Q: The target is a DUF7848 domain-containing protein from Streptomyces, possibly just one domain of it: MSGGYRFARFPLVRRSGPLVFRVQCEVCAEIGPQAETGDAAMMWAVLHLDDHPGRELFRELSSTPYRAEPHS

The starting binder is a nanobody: QVQLVESGGGLVQAGDSLRLSCAASGRTDNLKAGGWFRQALGKEREFVAVINVISGSTYYTDSVKGRFTISRDNAKNTVYLQMNSLKPEDTAVYYCARIGRVRSPSTGRRSSELYWGQGTQVTVSS

This is the structural model for those sequences.
Amino acid sequence: MSGGYRFARFPLVRRSGPLVFRVQCEVCAEIGPQAETGDAAMMWAVLHLDDHPGRELFRELSSTPYRAEPHS
Amino acid sequence: QVQLVESGGGLVQAGDSLRLSCAASGRTDNLKAGGWFRQALGKEREFVAVINVISGSTYYTDSVKGRFTISRDNAKNTVYLQMNSLKPEDTAVYYCARIGRVRSPSTGRRSSELYWGQGTQVTVSS
């Protein structure tokens, strides 16, 4: 997914920086630690399920960095 | 703050064994998990194994099942990876990872943090 938001004078554009990941348990809403790969982020989810066998639903969250555009 | 130091890497031949160690120091009182990831040249870092240091439960990527064993010594805050029947495709930098629980000083909310070691090179020649 990509794209920038535009405000009157400061459009938001994707900037350099890593794509990062977290995983959220959808049963209890807890979010695991940030990681730079999906596998590393999923490590928490495996452990969360081990500790809480009935919490079986997870969502991978990713984030990309943005900045306000410096051009004008 | 947690520091992780890996050791035990090296150059070996196919079929050999190596044992990696990951010693944690610093604020280690809430470490809940230990794991190993690896990164071959030109590839993304990938999951190898993880242990829940509380329950002792272990999980492995398919390509290492039956050959690698993760274990822990909680008294030493150390996690190990025993690597048997090594293959050239196991060649990589191996990174220790730990998950610990932390509490935000500003909000009091509990969260998890992921800590990484510096990596240790494992090279398996044919």

Where do they meet?

A: On a helical stretch of the target, comprising D39, A40, M43, W44, V46, L47, D50 and D51, and a loop running from E30 to A35. The binder's framework covers the D39 end, CDR2 reaches the acidic D50 and D51, and CDR3 lies against M43, W44 and the loop. Numbering is sequential along each chain, without an antibody scheme. All structures and binding effects here are computed, not measured. Each variant mutates the template, meaning the best binder so far.

Q: Would L114->V, in CDR3, be expected to raise or lower binding?

A: Lower it, most likely. L114 rests against target P33 and A35, whereas the valine variant has no reliable pose. The shorter side chain may not reach the loop.

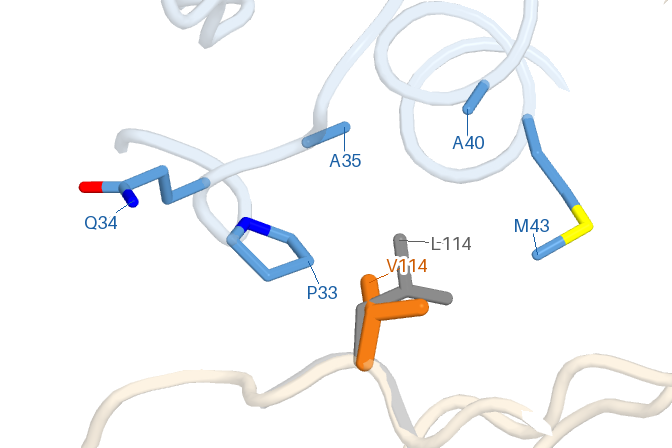
L114->V in the binder, with the old side chain gray, the new one orange, and target residues including P33 and A35 blue. Here and below, any dashes link polar atoms that lie close in one sampled model; the text goes by what most predictions agree on, which may be fewer bonds.

Q: Would you expect V50->F, in CDR2, to destabilise the complex?

A: No, the complex is likely stabilised. Valine touches target M43 and L47, and phenylalanine adds V46, probably covering this hydrophobic face more fully. Elsewhere, binder A97 gains target M43, I99 gains L47 and R101 forms a salt bridge with E30, while S112 leaves P33. This becomes the template.

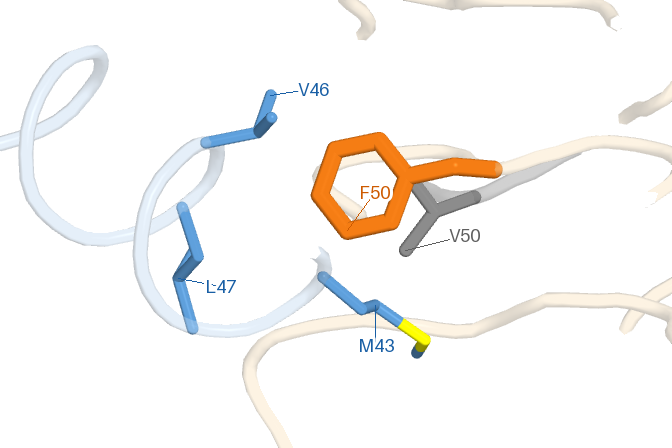
V50->F beside target M43, V46 and L47.

Q: Is N52->R, in CDR2, worth synthesizing, going by predicted affinity?

A: No, it is predicted to bind far worse. N52 lies against target L47 and hydrogen-bonds to D50 and D51; with arginine, no convincing pose emerges. Its charge complements those acids, but it may be too long for the spot.

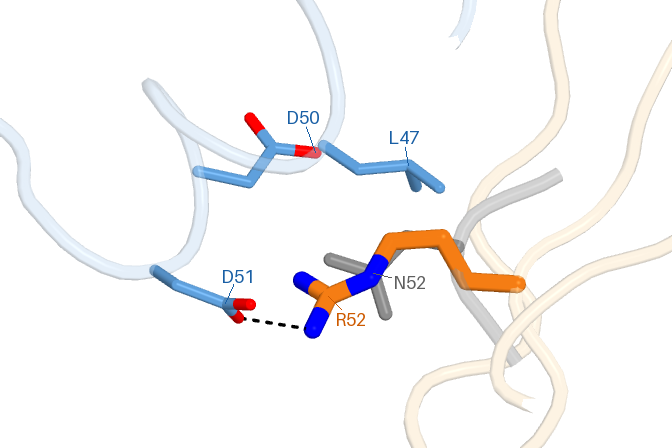
N52->R beside target L47, D50 and D51.

Q: If I introduce A33->I, in CDR1, does predicted binding go down?

A: Yes, it is predicted to drop sharply. The alanine sits against target L47, and isoleucine leaves the pose uncertain, suggesting little room for a branched side chain.

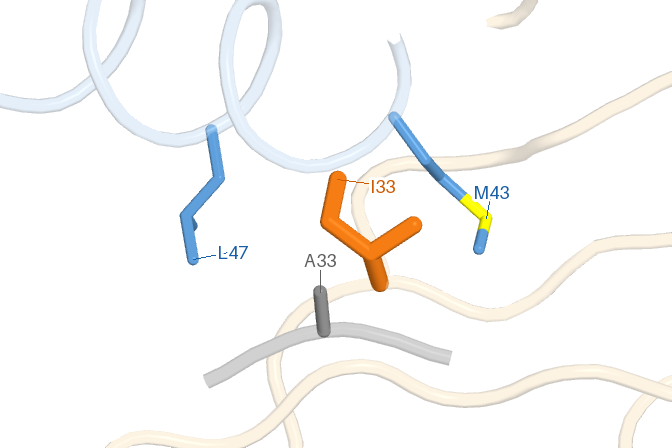
A33->I beside target M43 and L47.

Q: Is I99->F, in CDR3, expected to make the binder stick better?

A: No, predicted binding is worse. I99 nestles against target M43, W44 and L47. The phenylalanine variant has no dependable pose, so its contacts cannot tell us why.

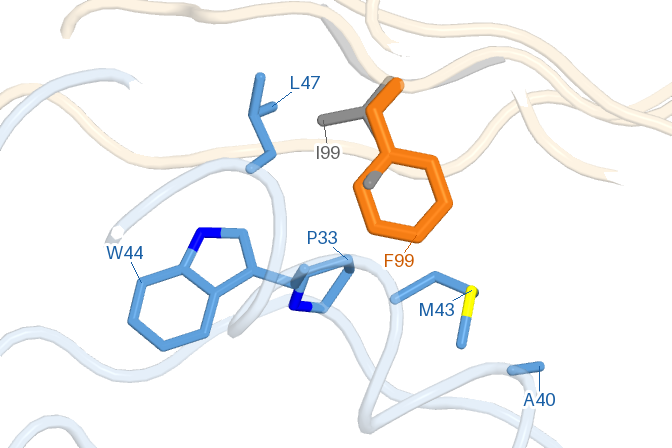
I99->F among target P33, M43, W44 and L47.

Q: Should E113->F, in CDR3, raise or lower computed binding?

A: Neither; it is expected to leave binding unchanged. Both side chains only graze target P33, which may be why their chemistry matters so little. The template keeps E113.

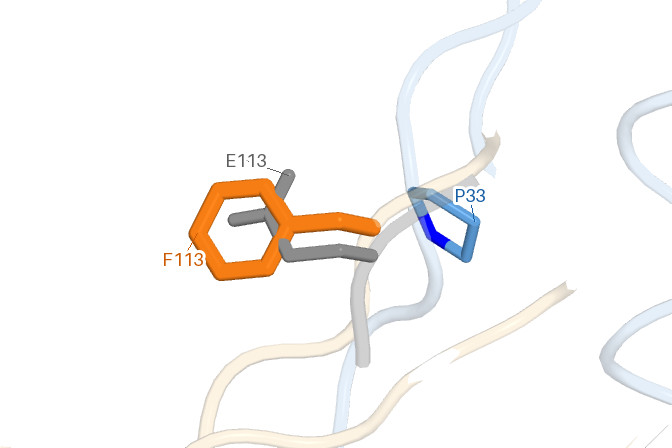
E113->F near target P33.

Q: Would you expect S57->N in CDR2, together with S112->D in CDR3, to destabilise the complex?

A: No, the pair likely stabilises it. N57 keeps serine's hydrogen bond to target D50 and also presses against that residue. D112 likewise keeps a hydrogen bond to target W44 and adds packing there, though its negative charge comes close to E30. Binder A97 loses target M43. The added packing may outweigh the repulsion, but neither mutation can take the credit alone. Both enter the template.

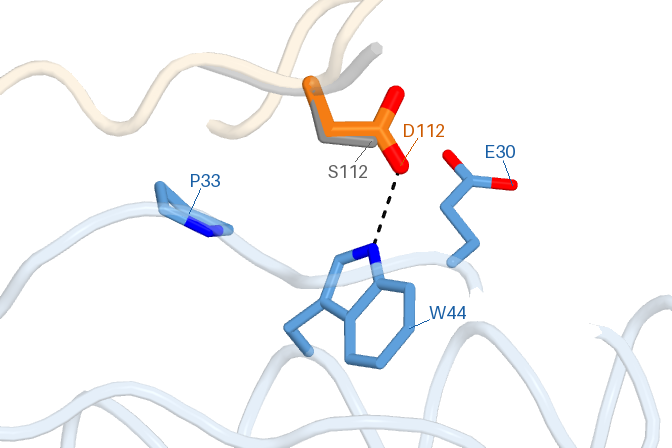
S112->D beside target E30, P33 and W44.

Q: Is the reversion F50->V worth making if my goal is higher predicted affinity?

A: No, it is expected to bind worse. Valine retains target M43 and L47 but gives up V46, and binder K32 and I99 both lose L47. This supports the ring's value on the helix, and F50 stays.

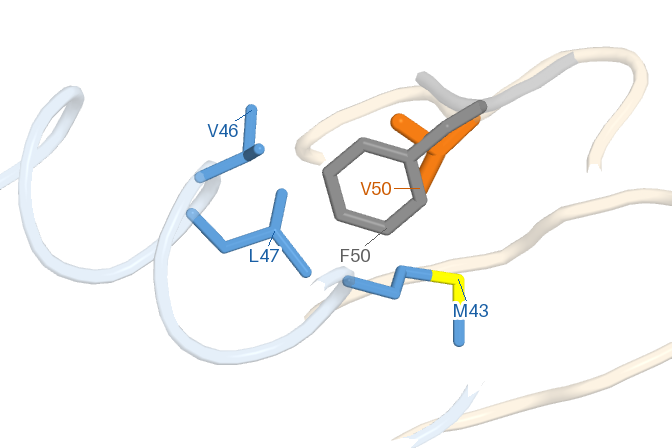
F50->V beside target M43, V46 and L47.

Q: So if I introduce L114->T, does modelled binding go down?

A: Yes, it is expected to drop. Both residues touch target P33 in this template, so the contacts leave the loss unexplained. Smaller, more polar threonine may cover the proline less well.

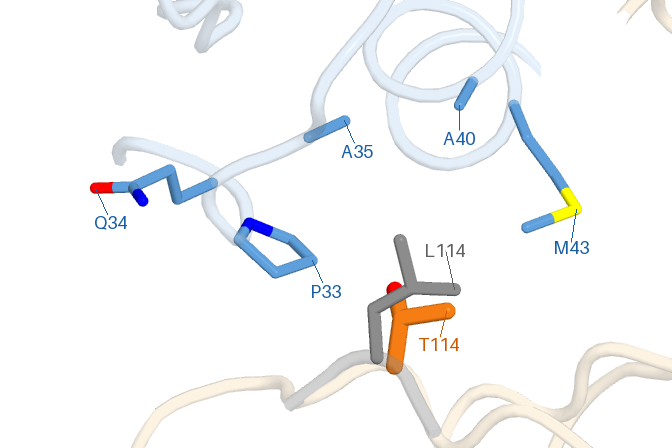
L114->T near target P33 and A35.

Q: Is D112->W predicted to make the binder stick better?

A: Yes, it improves predicted binding. Aspartate contacts target W44 but sits near the like-charged E30. Tryptophan trades the hydrogen bond to W44 for one to E30 and spreads across G32, P33, W44 and L47. Binder A97 regains target M43, and L114 regains A35. Removing the repulsion and bridging loop and helix plausibly both help. W112 is carried forward.

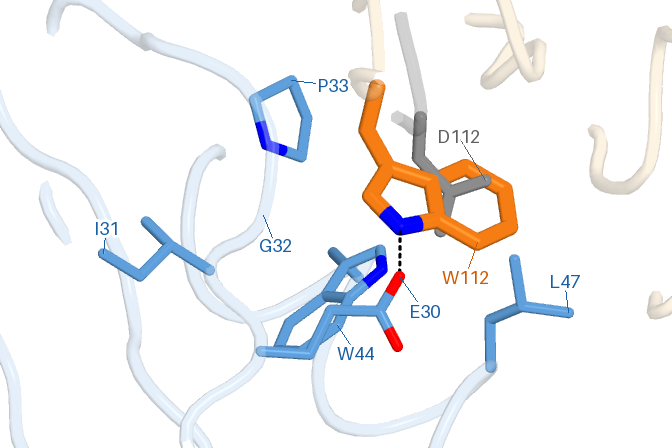
D112->W among target E30, G32, P33, W44 and L47.

Q: Would I99->Y be expected to raise or lower binding?

A: Neither, most likely. Tyrosine keeps target M43 and W44, adds P33 and hydrogen-bonds to the backbone of A40. Binder F47 gains target M43 and D39, including a backbone hydrogen bond to the latter. However, binder K32 loses target L47, F50 loses V46 and A97 loses M43, so the changes seem to cancel. A ring can apparently fit here, at least in this template, but I99 stays.

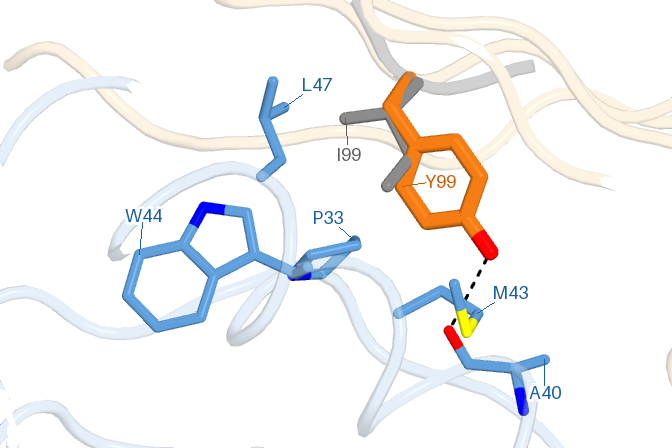
I99->Y among target P33, A40, M43 and W44.

Q: Would you expect N52->S to destabilise the complex?

A: Yes, it is likely destabilised. Serine still hydrogen-bonds to target D50 but loses D51 and L47. Given the arginine result, asparagine seems to have the length and polar groups this spot needs.

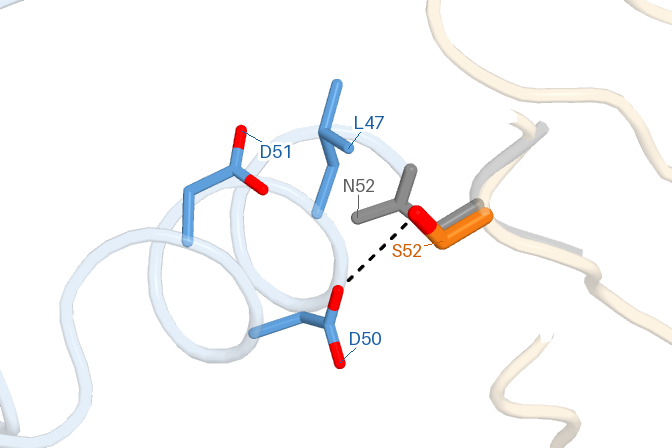
N52->S beside target L47, D50 and D51.

Q: Is L114->W worth synthesizing, judging by computed affinity?

A: No, its predicted binding is much weaker. Tryptophan keeps target P33 and exchanges A35 for A40 and M43. Binder F47 gains target M43, but F37 loses D39, F50 loses V46 and A97 loses M43. The bulky ring may disturb how the binder sits on the helix.

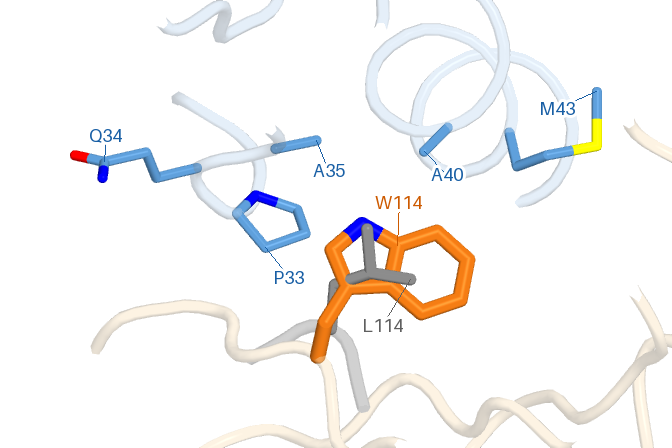
L114->W among target P33, A35, A40 and M43.

Q: If I combine N57->Y and W112->L, is binding expected to go down?

A: Yes, a steep drop is predicted. The pair replaces both the asparagine bonded to target D50 and the tryptophan spanning loop and helix, and no trustworthy pose remains. Either mutation, or both, could be responsible.

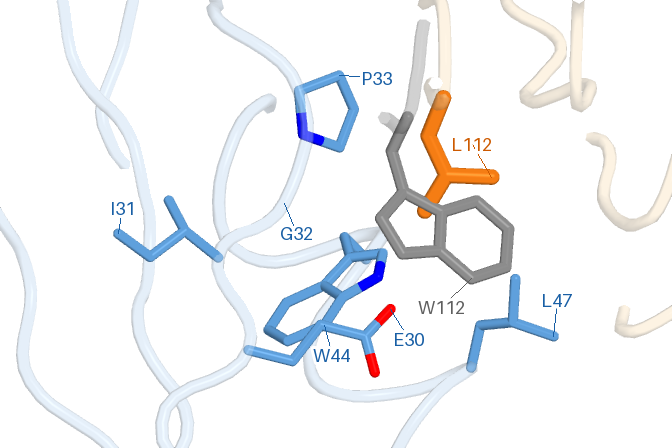
W112->L among target E30, G32, P33, W44 and L47.

Q: Is R101->K, in CDR3, expected to make the binder stick better?

A: No, modelled binding stays roughly where it is. Lysine preserves the salt bridge to target E30, so either positive side chain seems to serve. The template keeps R101.

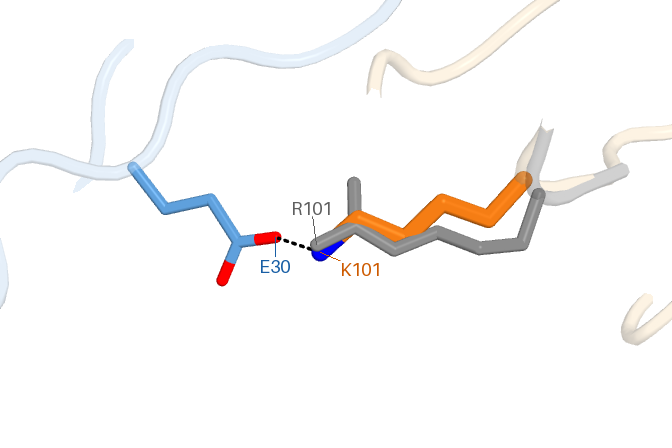
R101->K beside target E30.

Q: Should L114->P raise or lower predicted binding?

A: Lower it greatly, most likely. Proline keeps target P33 but loses A35, while binder I99 picks up P33. That modest shift hardly explains so large a loss; proline may also strain the CDR3 backbone.

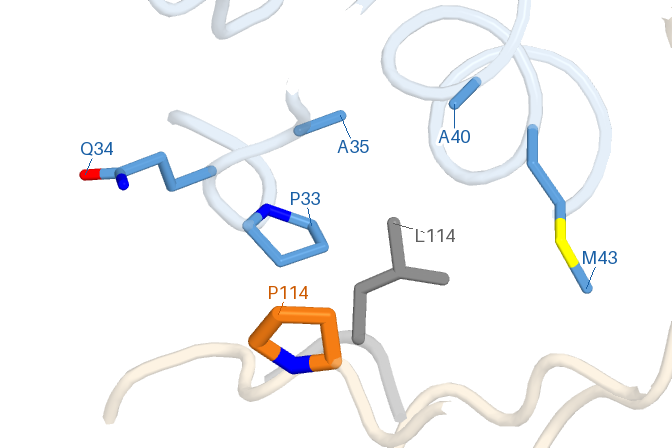
L114->P near target P33 and A35.

Q: Would you expect A33->G in CDR1, with S55->R in CDR2, to destabilise the complex?

A: Yes, it is likely destabilised. Glycine only brushes target L47, where alanine makes firm contact. Serine's hydrogen bond to target D50 gives way to arginine lying against that residue and bonding to its backbone. Binder F47 gains target D39, but N52 loses its bond to D51 and A97 loses M43. The two mutations' effects cannot be separated.

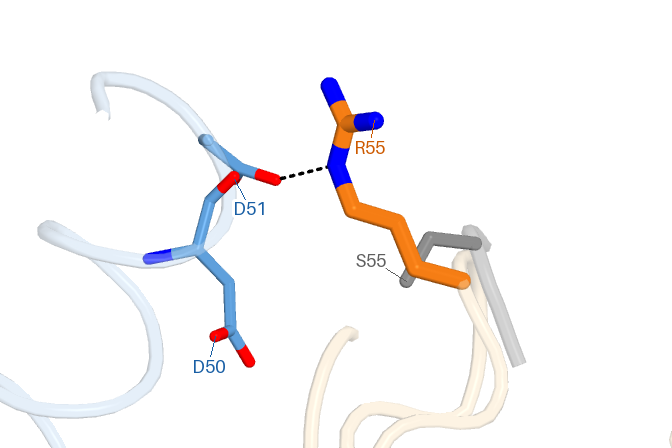
S55->R beside target D50 and D51.

Q: Is a variant with Y59->W in CDR2, plus A97->F and G100->A in CDR3, worth synthesizing, going by predicted affinity?

A: Yes, it is predicted to bind better. Y59 has no stable target contact in the template, whereas tryptophan lies against V46 and D50. F97 meets target M43, as alanine does, and position 100 makes no lasting contact either way. Binder F47 gains target M43, while K32 loses L47 and L114 loses A35. Fuller aromatic coverage of the helix may explain the gain, though no mutation is isolated. All three are kept.

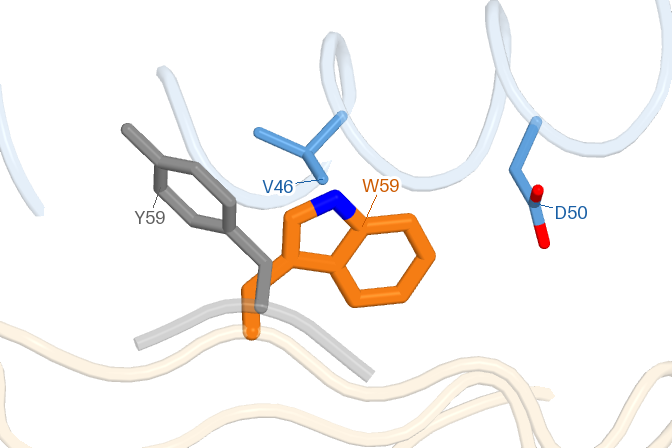
Y59->W beside target V46 and D50.

Q: Which design is best overall?

A: That last variant, predicted to bind far better than the start, with a confidently modelled interface. It carries V50->F, S57->N, Y59->W, A97->F, G100->A and S112->W.

Its sequence is: QVQLVESGGGLVQAGDSLRLSCAASGRTDNLKAGGWFRQALGKEREFVAFINVISGNTWYTDSVKGRFTISRDNAKNTVYLQMNSLKPEDTAVYYCFRIARVRSPSTGRRSWELYWGQGTQVTVSS

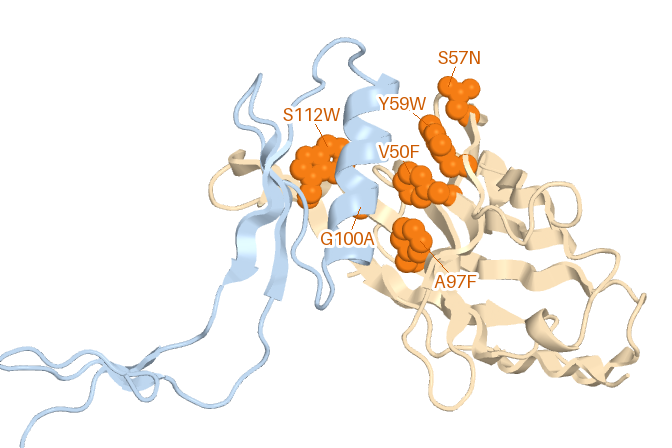
The final complex, with the target pale blue, the binder pale orange, and side chains that differ from the start as orange spheres.

Q: What does this target want from a binder?

A: The predictions favor aromatic coverage of its hydrophobic surface. The clearest cases are binder F50 on target M43, V46 and L47, and W112 between the loop and W44. Binder W59 and F97 fit that theme but are supported only jointly with A100. Framework F37, F47 and W116 cover the region around target A40 and M43, and binder I99 lies on M43, W44 and L47, with tyrosine doing about as well.

At target D50 and D51, the predictions favor compact, neutral hydrogen-bonding partners: binder N52 above all, alongside S55 and N57. Target E30 pairs with arginine or lysine at binder position 101.

Extra bulk is not favored everywhere. Keep alanine at binder position 33 and leucine at 114, where smaller, larger and more rigid replacements all fare worse. Avoid arginine or serine at 52, be wary of phenylalanine at 99, and prefer tryptophan to aspartate at 112, next to the target's E30.